# Substitutions in a minibinder against ribosomal protein eL20

The target was large ribosomal subunit protein eL20, from Opisthokonta: MPTKAKGEQLREFVVIGRKLPSDKDPNPPMYKMQIFATNHVIAKSRFWYFTSMLRRVKKANGEIVSCEEVFERRPGSIKNYGIWLKYDSRTNHHNMYREYRDNTVAGAVTQCYRDMGARHRAQADRIHVIFVLLCV

The starting binder, a 70-residue minibinder, served as the first reference: GFTREEGKKLLVKTLRKQVGGDVADEEEMEELFEAIKKNPNEEMQDFFDAIDNMPEEQFQRMAQRLKRLN

Co-folded model of the target and the binder:
């Protein structure tokens, strides 16, 4: 059975994409999103997931212009990360939102797993991080 | 304080801002929010469920946070 990626670290990506140019719209606008994901493939998938809903730009009628990892230049800066997650208990799914202050997203996620273990006896492989929002 | 529906609208506004592009006016945001409520995708439903189930104090702090992000 595949486990959730225990120990895998979220990395920060900036993904830029747009609708494919057409005769009606030869220079469509570009959309840019900050996404925390473990790799480029997931980052692009998350981009399409949100843009299809929020901007009506779908993978089928759009293109990725760039997907680049961003590295923190101010590692001592404490940031507030909002983490949206699912926790699969034996009987139910639980959707939760928790905030953690840390200087890295990896640290914030580690805090989240630790907190979930303490408060809910949640094993890491039952916790699914849906989205991470940098709240500053 | 914020209602749960107001919190959901703030979340949608925040996520749309995260995507970038043109800033939506209030009419566009109302139309977007209503469309999403009528037919949310799986992940948006997860966000809404989290908001609905969040303890009140946590919800109010989260909603205030989202308001500041907008």
């Amino acid at each position: 059975m595949p486990t959730k990626a225990k120990g895998e670290q979220l990395r920060e990506f900036v993904v830029i994409g747009r609708k494919l140019p057409s005769d009606k719209d030869p220079n469509p606008p570009m959309y840019k999103m900050q996404i925390f994901a473990t790799n480029h493939v997931i980052a692009k998938s998350r981009f399409w997931y949100f843009t299809s809903m929020l901007r009506r730009v779908k993978k089928a009628n759009g293109e990725i212009v760039s997907c680049e990892e961003v590295f923190e230049r101010r590692p001592g800066s404490i940031k507030n990360y909002g983490i949206w997650l699912k926790y699969d208990s034996r009987t139910n799914h639980h959707n939760m939102y928790r905030e953690y202050r840390d200087n890295t997203v990896a640290g914030a996620v580690t805090q989240c797993y630790r907190d979930m273990g303490a408060r809910h006896r949640a094993q890491a492989d039952r916790i699914h991080v849906i989205f991470v929002l940098l709240c500053v | 304080g914020f209602t749960r529906e107001e919190g959901k609208k703030l979340l949608v506004k925040t996520l749309r801002k995260q995507v970038g592009g043109d800033v939506a006016d209030e009419e566009e945001m109302e139309e977007l929010f209503e469309a999403i409520k009528k037919n949310p995708n799986e992940e948006m439903q997860d966000f809404f469920d989290a908001i609905d189930n969040m303890p009140e104090e946590q919800f109010q702090r989260m909603a205030q946070r989202l308001k500041r992000l907008n």

All structures and binding effects described here were predicted by computation, and none was measured in a laboratory.

1. N41→L, M54→R and M62→I on the binder: predicted binding went down against the reference. In the starting design, binder N41 lay against target Y49 and M53, M54 against target Y97, and M62 against target W84 and Y97. The variant could not be placed reliably on the target, so its contacts were unknown. Disturbing the methionines beside those aromatic rings may have been costly, but no single substitution could be blamed. None was kept.

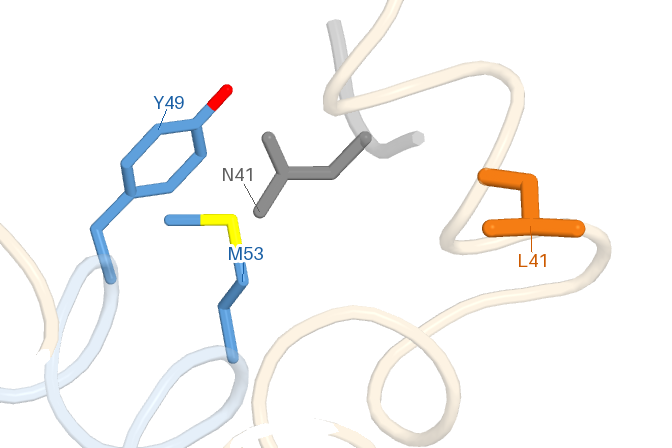
Binder N41→L near target Y49 and M53, with the variant laid onto the reference pose; the old side chain is gray, the new one orange and the target residues blue. The close-ups each come from a single predicted structure, whose polar contacts are dashed; the discussion ignores those that don't recur across predictions.

2. Our calculations indicated that I51→L in the binder was neutral toward complex formation. Both side chains reached from helix 3 to target W84, suggesting that the ring accepted either branching pattern. Elsewhere, the backbone of binder E42 gained a hydrogen bond to target Y49, while binder V19 and L69 lost contact with target R55 and L133, respectively. The reference was unchanged.

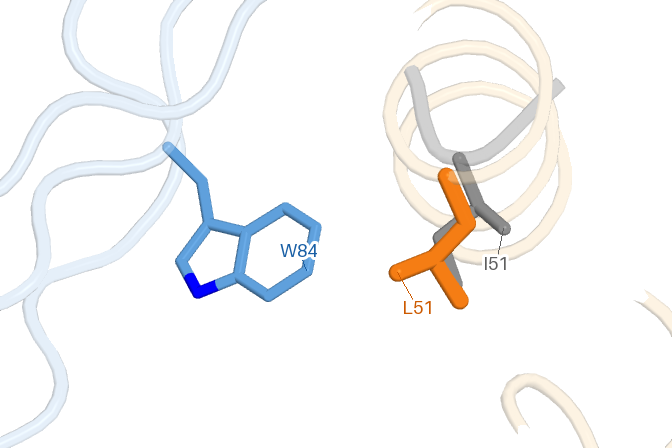
Binder I51→L beside target W84.

3. When we introduced R65→M, what we saw in the model was steady binding. The arginine, in binder helix 4, had formed a salt bridge with target E99 and touched C135. Methionine gave up the bridge but lay against target L133 as well as C135, and binder F47 gained contact with target I130. Added nonpolar contact may have offset the lost charge pair. R65 stayed.

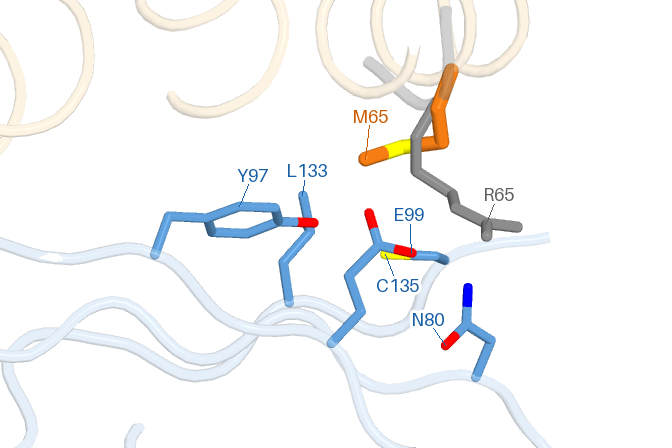
Binder R65→M with target E99, L133 and C135.

4. It was through V12→S, E43→Y and R65→Q that the binder was modified, and its predicted affinity fell. Binder V12 had only grazed target L54, whereas E43 and R65 had formed salt bridges with target R46 and E99, respectively. Removing both charges was a possible cause, but the variant gave no dependable bound structure in which to check this. The substitutions were dropped.

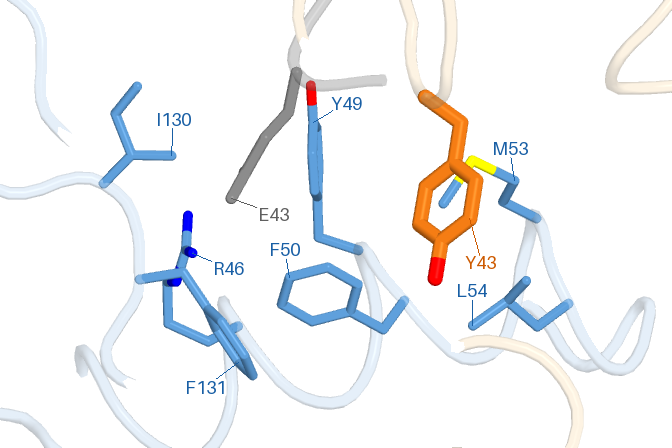
Binder E43→Y near target R46, Y49 and F50, with the variant laid onto the reference pose.

5. Variant F47→M, modelled against the target: a gain in affinity. From binder helix 3, phenylalanine had met target F50, W84 and F131, and methionine retained F50 and W84. In binder helix 1, L15 traded target F50 for L54, R16 lost its hydrogen bond to the target L54 backbone, and V19 lost contact with target R55. These contacts did not explain the gain, though a slimmer side chain may have fitted more easily among the aromatic rings. This variant became the reference.

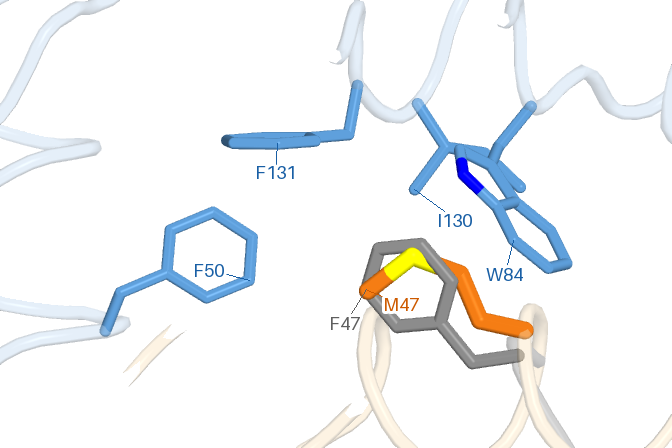
Binder F47→M among target F50, W84, I130 and F131.

6. Taken as a whole, the variant with V19→W, G21→Q and E42→S was predicted to bind far less tightly than the reference. Binder W19 reached target Y31, M33 and L54 but lacked valine's backbone hydrogen bond to target K32. Binder Q21 met target P29, and S42 gave up a salt bridge with target K86. The backbones of binder G20 and D22 also let go of target R55. Added bulk may have displaced this loop, although the lost charge could have mattered too. Nothing was carried forward.

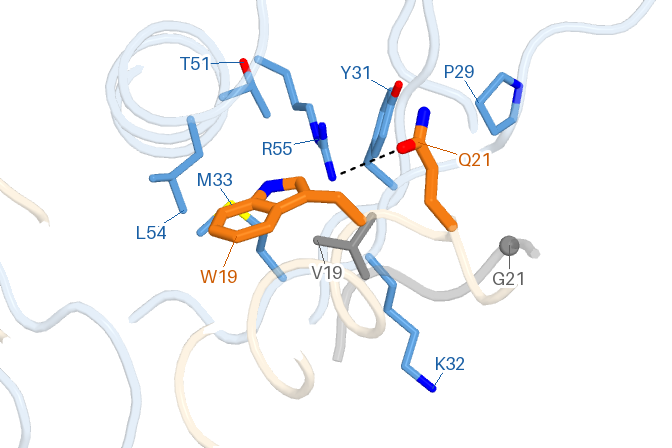
Binder V19→W and G21→Q with target P29, Y31, K32, M33, L54 and R55.

7. D22→N on the binder: computed binding was flat against the reference. This loop residue kept its backbone hydrogen bond to target R55, and asparagine added one through its side chain. That bond may simply have made up for removing a negative charge near the arginine. D22 was retained.

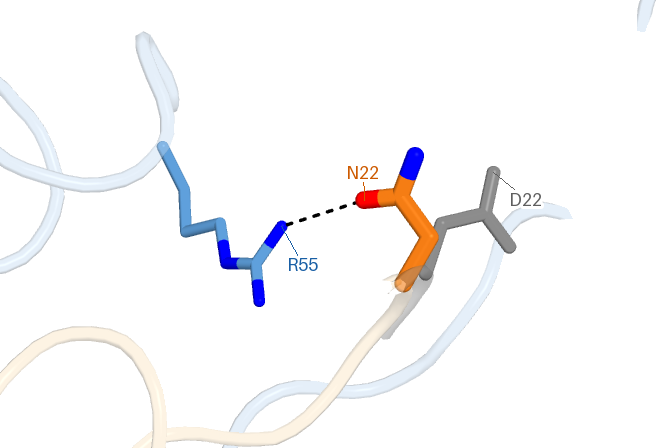
Binder D22→N beside target R55.

8. Our calculations indicated that R16→Y, E43→Y and D46→A favored complex formation. Binder R16 had held a positive charge close to target R55, whereas Y16 hydrogen-bonded to it. In binder helix 3, Y43 lost the salt bridge to target R46 but rested against R46, Y49, F50 and I130, while A46 lost the bridge to target K86 but touched K86 and N95. Binder D49 gained a hydrogen bond to target N95. Relief of charge repulsion plausibly helped, though the effects could not be separated. All three substitutions entered the reference.

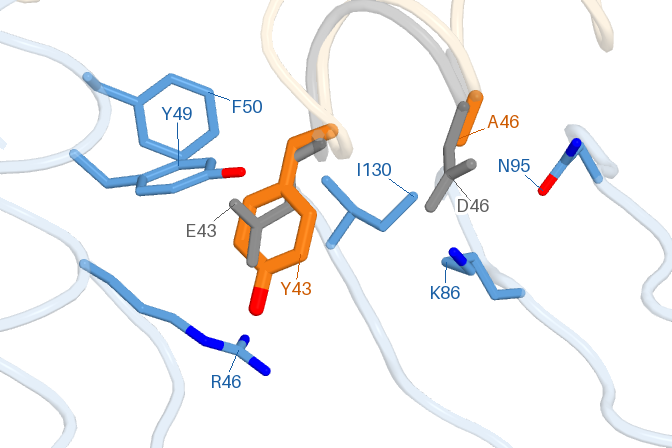
Binder E43→Y and D46→A with target R46, Y49, F50, K86, N95 and I130.

9. When we introduced L15→I, E42→Q and M62→Y, what we saw was much looser predicted binding. Binder I15 kept target L54 but exchanged F131 for F50. Binder Q42 lost the salt bridge to target K86, and Y62 met target W84 and Y97 as methionine had. Binder A46 also parted from target K86, and L69 from target L133. The lost charge pair or a poorer fit of either hydrophobic side chain could have been responsible. The reference stood.

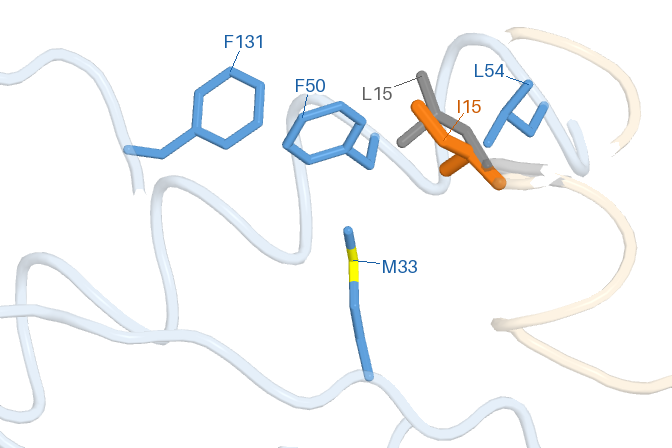
Binder L15→I among target M33, F50, L54 and F131.

10. It was through K17→E, Y43→W and A50→M that the binder was modified, and its computed affinity fell sharply. Binder E17 only brushed target R55, and W43 had the same partners as tyrosine. Binder A50 had sat against target W84, N95 and M96, and methionine extended to L85 and Y97 as well. However, neighbouring binder D49 lost its hold on target N95, and D22 its backbone bond to target R55. Crowding at position 50 was one possible reading. The variant was set aside.

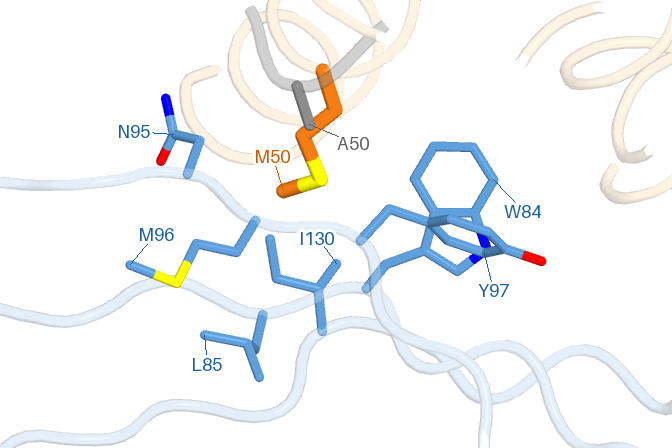
Binder A50→M with target W84, L85, N95, M96 and Y97.

11. Variant N41→G, assessed against the target: a predicted gain in affinity. Asparagine, in the loop before binder helix 3, had leaned on target Y49 and M53. Glycine hardly reached Y49, yet the backbones of binder P40, Y43 and M44 all gained hydrogen bonds to that tyrosine. Removing the side chain probably let the backbone settle around it, outweighing contacts lost by binder Y43 and A46. G41 joined the reference.

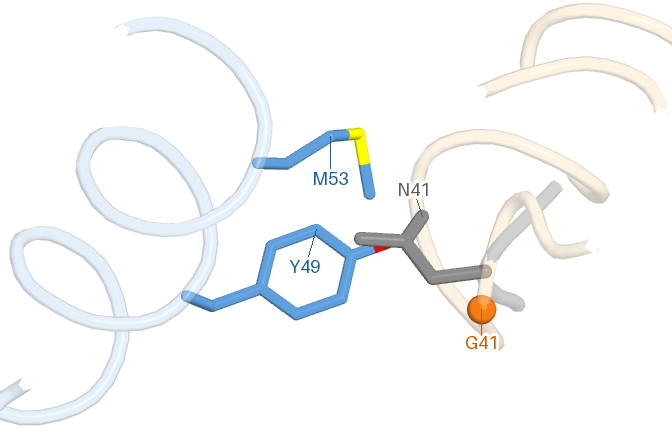
Binder N41→G beside target Y49 and M53.

12. Taken alone, the M47→I variant might well bind as tightly as the reference, according to the calculations. Binder M47 touched target F50, W84 and F131 in this reference, while isoleucine touched W84 and I130. Binder A46 and M54 gained contact with target N95 and W84, respectively, and L15 lost target F50. The site seemed to accept either aliphatic shape, and M47 stayed.

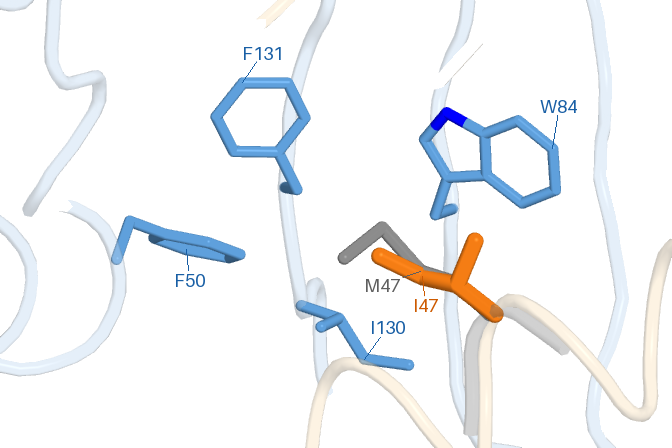
Binder M47→I among target F50, W84, I130 and F131.

13. V19→Y, M62→D and R65→E on the binder: predicted binding went far down against the reference. No trustworthy bound arrangement emerged, so only the old contacts offered clues. Binder V19 had fitted against target Y31, M33 and R55, where tyrosine may have been too large. Aspartate put a charge where binder M62 had met target W84 and Y97, and glutamate reversed the charge that had paired with target E99. All three were discarded.

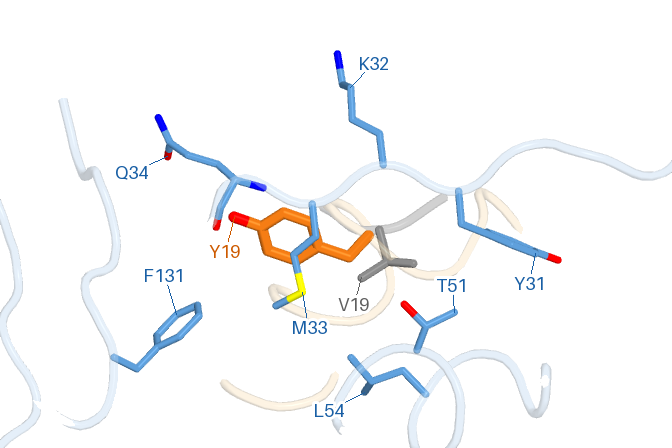
Binder V19→Y near target Y31, K32, M33 and L54, with the variant laid onto the reference pose.

14. Our calculations indicated that A50→Q, Q58→D and R65→Y disfavored complex formation. Each added interactions: binder Q50 hydrogen-bonded to target N95, D58 formed a salt bridge with target R98, and Y65 bonded to the backbones of target N80 and C135. Among the losses were the salt bridge to target E99 and the hydrogen bond from binder D49 to target N95. Polar groups must shed water to enter an interface, and the new bonds may not have repaid that cost. The reference was kept.

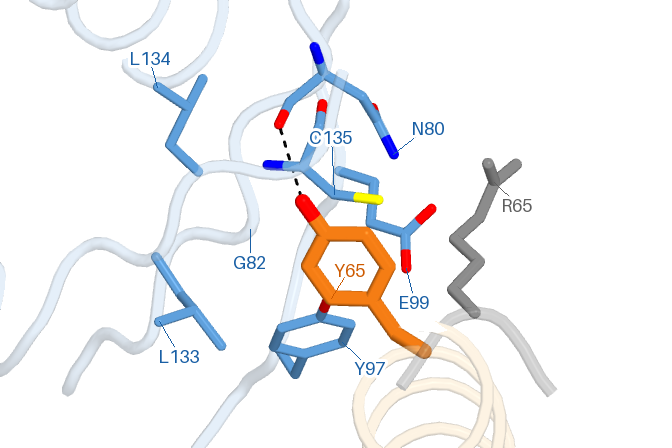
Binder R65→Y with target N80, E99, L133 and C135.

15. When we introduced R68→D, what we saw was steady modelled binding. The arginine, near the end of binder helix 4, had only skimmed target V136, and aspartate made no lasting contact. The position was probably too peripheral for even a charge reversal to matter. R68 remained.

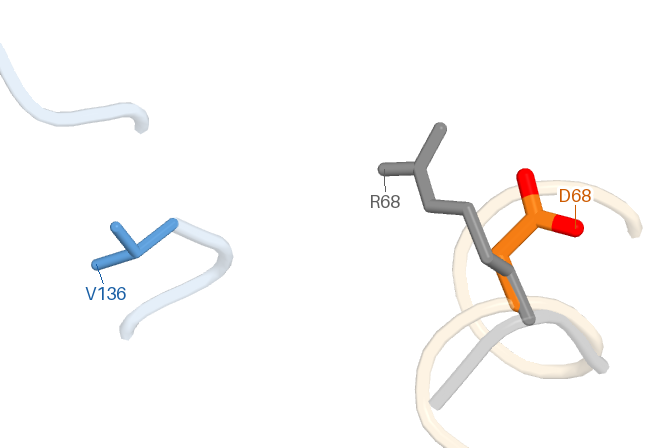
Binder R68→D near target V136.

16. It was through V12→M that the binder was modified, and its expected affinity held steady. Both side chains, in helix 1, made only glancing contact with target L54, so the extra length apparently added little. Binder R65 gained contact with target V136, while binder L15 lost target L54. The substitution was not adopted.

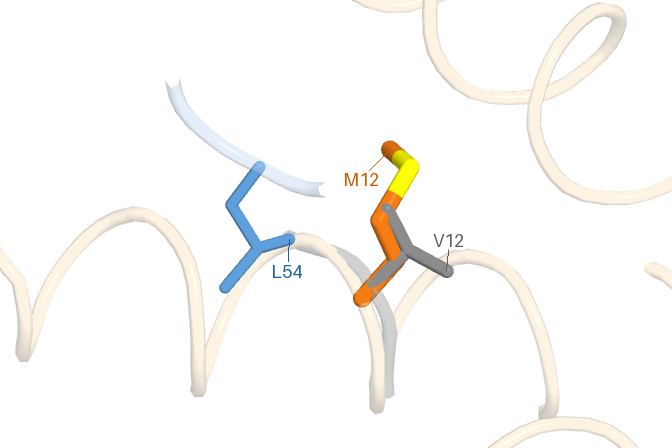
Binder V12→M near target L54.

17. Variant Q18→R, V19→L and Y43→L, modelled against the target: a gain in affinity. Binder Q18 had made only faint contacts, whereas arginine hydrogen-bonded to the backbone of target L134. Binder L19 kept target Y31, M33 and the backbone bond to K32, exchanging R55 for L54. Binder L43 lost a hydrogen bond to target R46 but added contact with F50. Binder L32 also replaced L15 against target L54. A better nonpolar fit and the new hydrogen bond may both have contributed, and the three substitutions passed into the reference together.

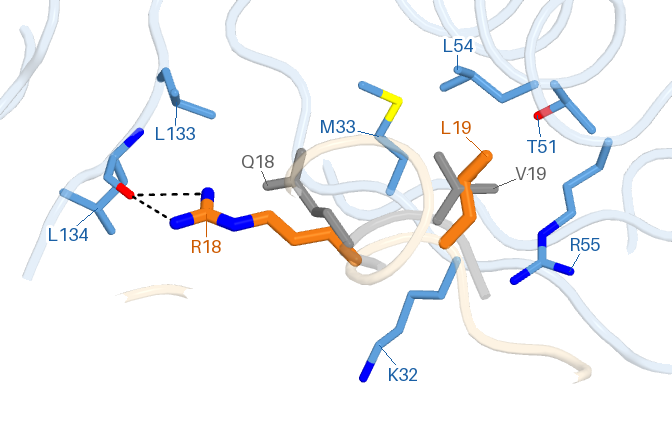
Binder V19→L and Q18→R with target K32, M33, L54, R55 and L134.

18. Taken alone, the L43→F variant might well, by prediction, bind as tightly as the reference. Binder F43 kept target R46, Y49 and I130, along with the backbone hydrogen bond to Y49, but lost F50. An aromatic ring appeared to offer no advantage over leucine here, and L43 stayed.

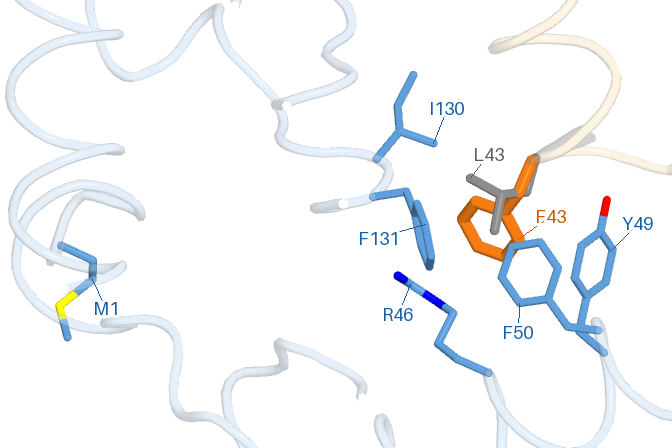
Binder L43→F with target R46, Y49, F50 and I130.

The best design overall was variant 17, which carried R16→Y, Q18→R, V19→L, N41→G, E43→L, D46→A and F47→M. It was predicted to bind far better than the starting design, and its interface was modelled with confidence.

Its sequence was: GFTREEGKKLLVKTLYKRLGGDVADEEEMEELFEAIKKNPGELMQAMFDAIDNMPEEQFQRMAQRLKRLN

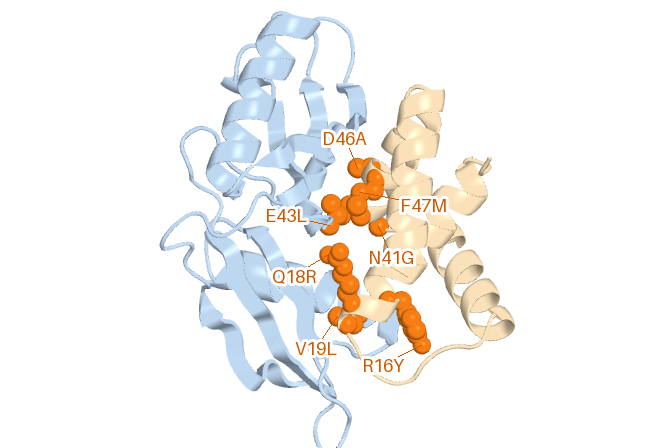
The whole final complex, with the target pale blue, the binder pale orange and the side chains that differ from the start as orange spheres.

The predictions favored a binder that covered the target's hydrophobic surface with moderately sized nonpolar side chains. Binder L15 and M47 met target F50 and F131, while binder L11, M47, A50, I51 and M62 surrounded target W84, and binder M54 and M62 lay against target Y97. At binder position 47, methionine was preferred to phenylalanine, and isoleucine did about as well as methionine. Position 51 accepted isoleucine or leucine, and position 43 leucine or phenylalanine.

They also favored side chains that left the binder's backbone free to form hydrogen bonds. Glycine at 41, beside target Y49, was the clearest case because it was tested alone. Valine or leucine at binder position 19 preserved the backbone bond to target K32, and the following loop held target R55. Tyrosine at binder position 16, facing target R55, and arginine at 18, reaching target L134, belonged to favorable combinations, though neither was tested alone.

The choices to avoid were less certain, since every predicted loss came from combined substitutions. They included large aromatics at binder position 19, larger replacements for A50, replacements for M62 and removal of the charge at E42. Some salt bridges appeared dispensable, as those from binder positions 43, 46 and 65 could be given up in variants with no predicted loss. Overall, the predictions favored a close nonpolar fit with backbone hydrogen bonds intact over simply adding bulk or contacts.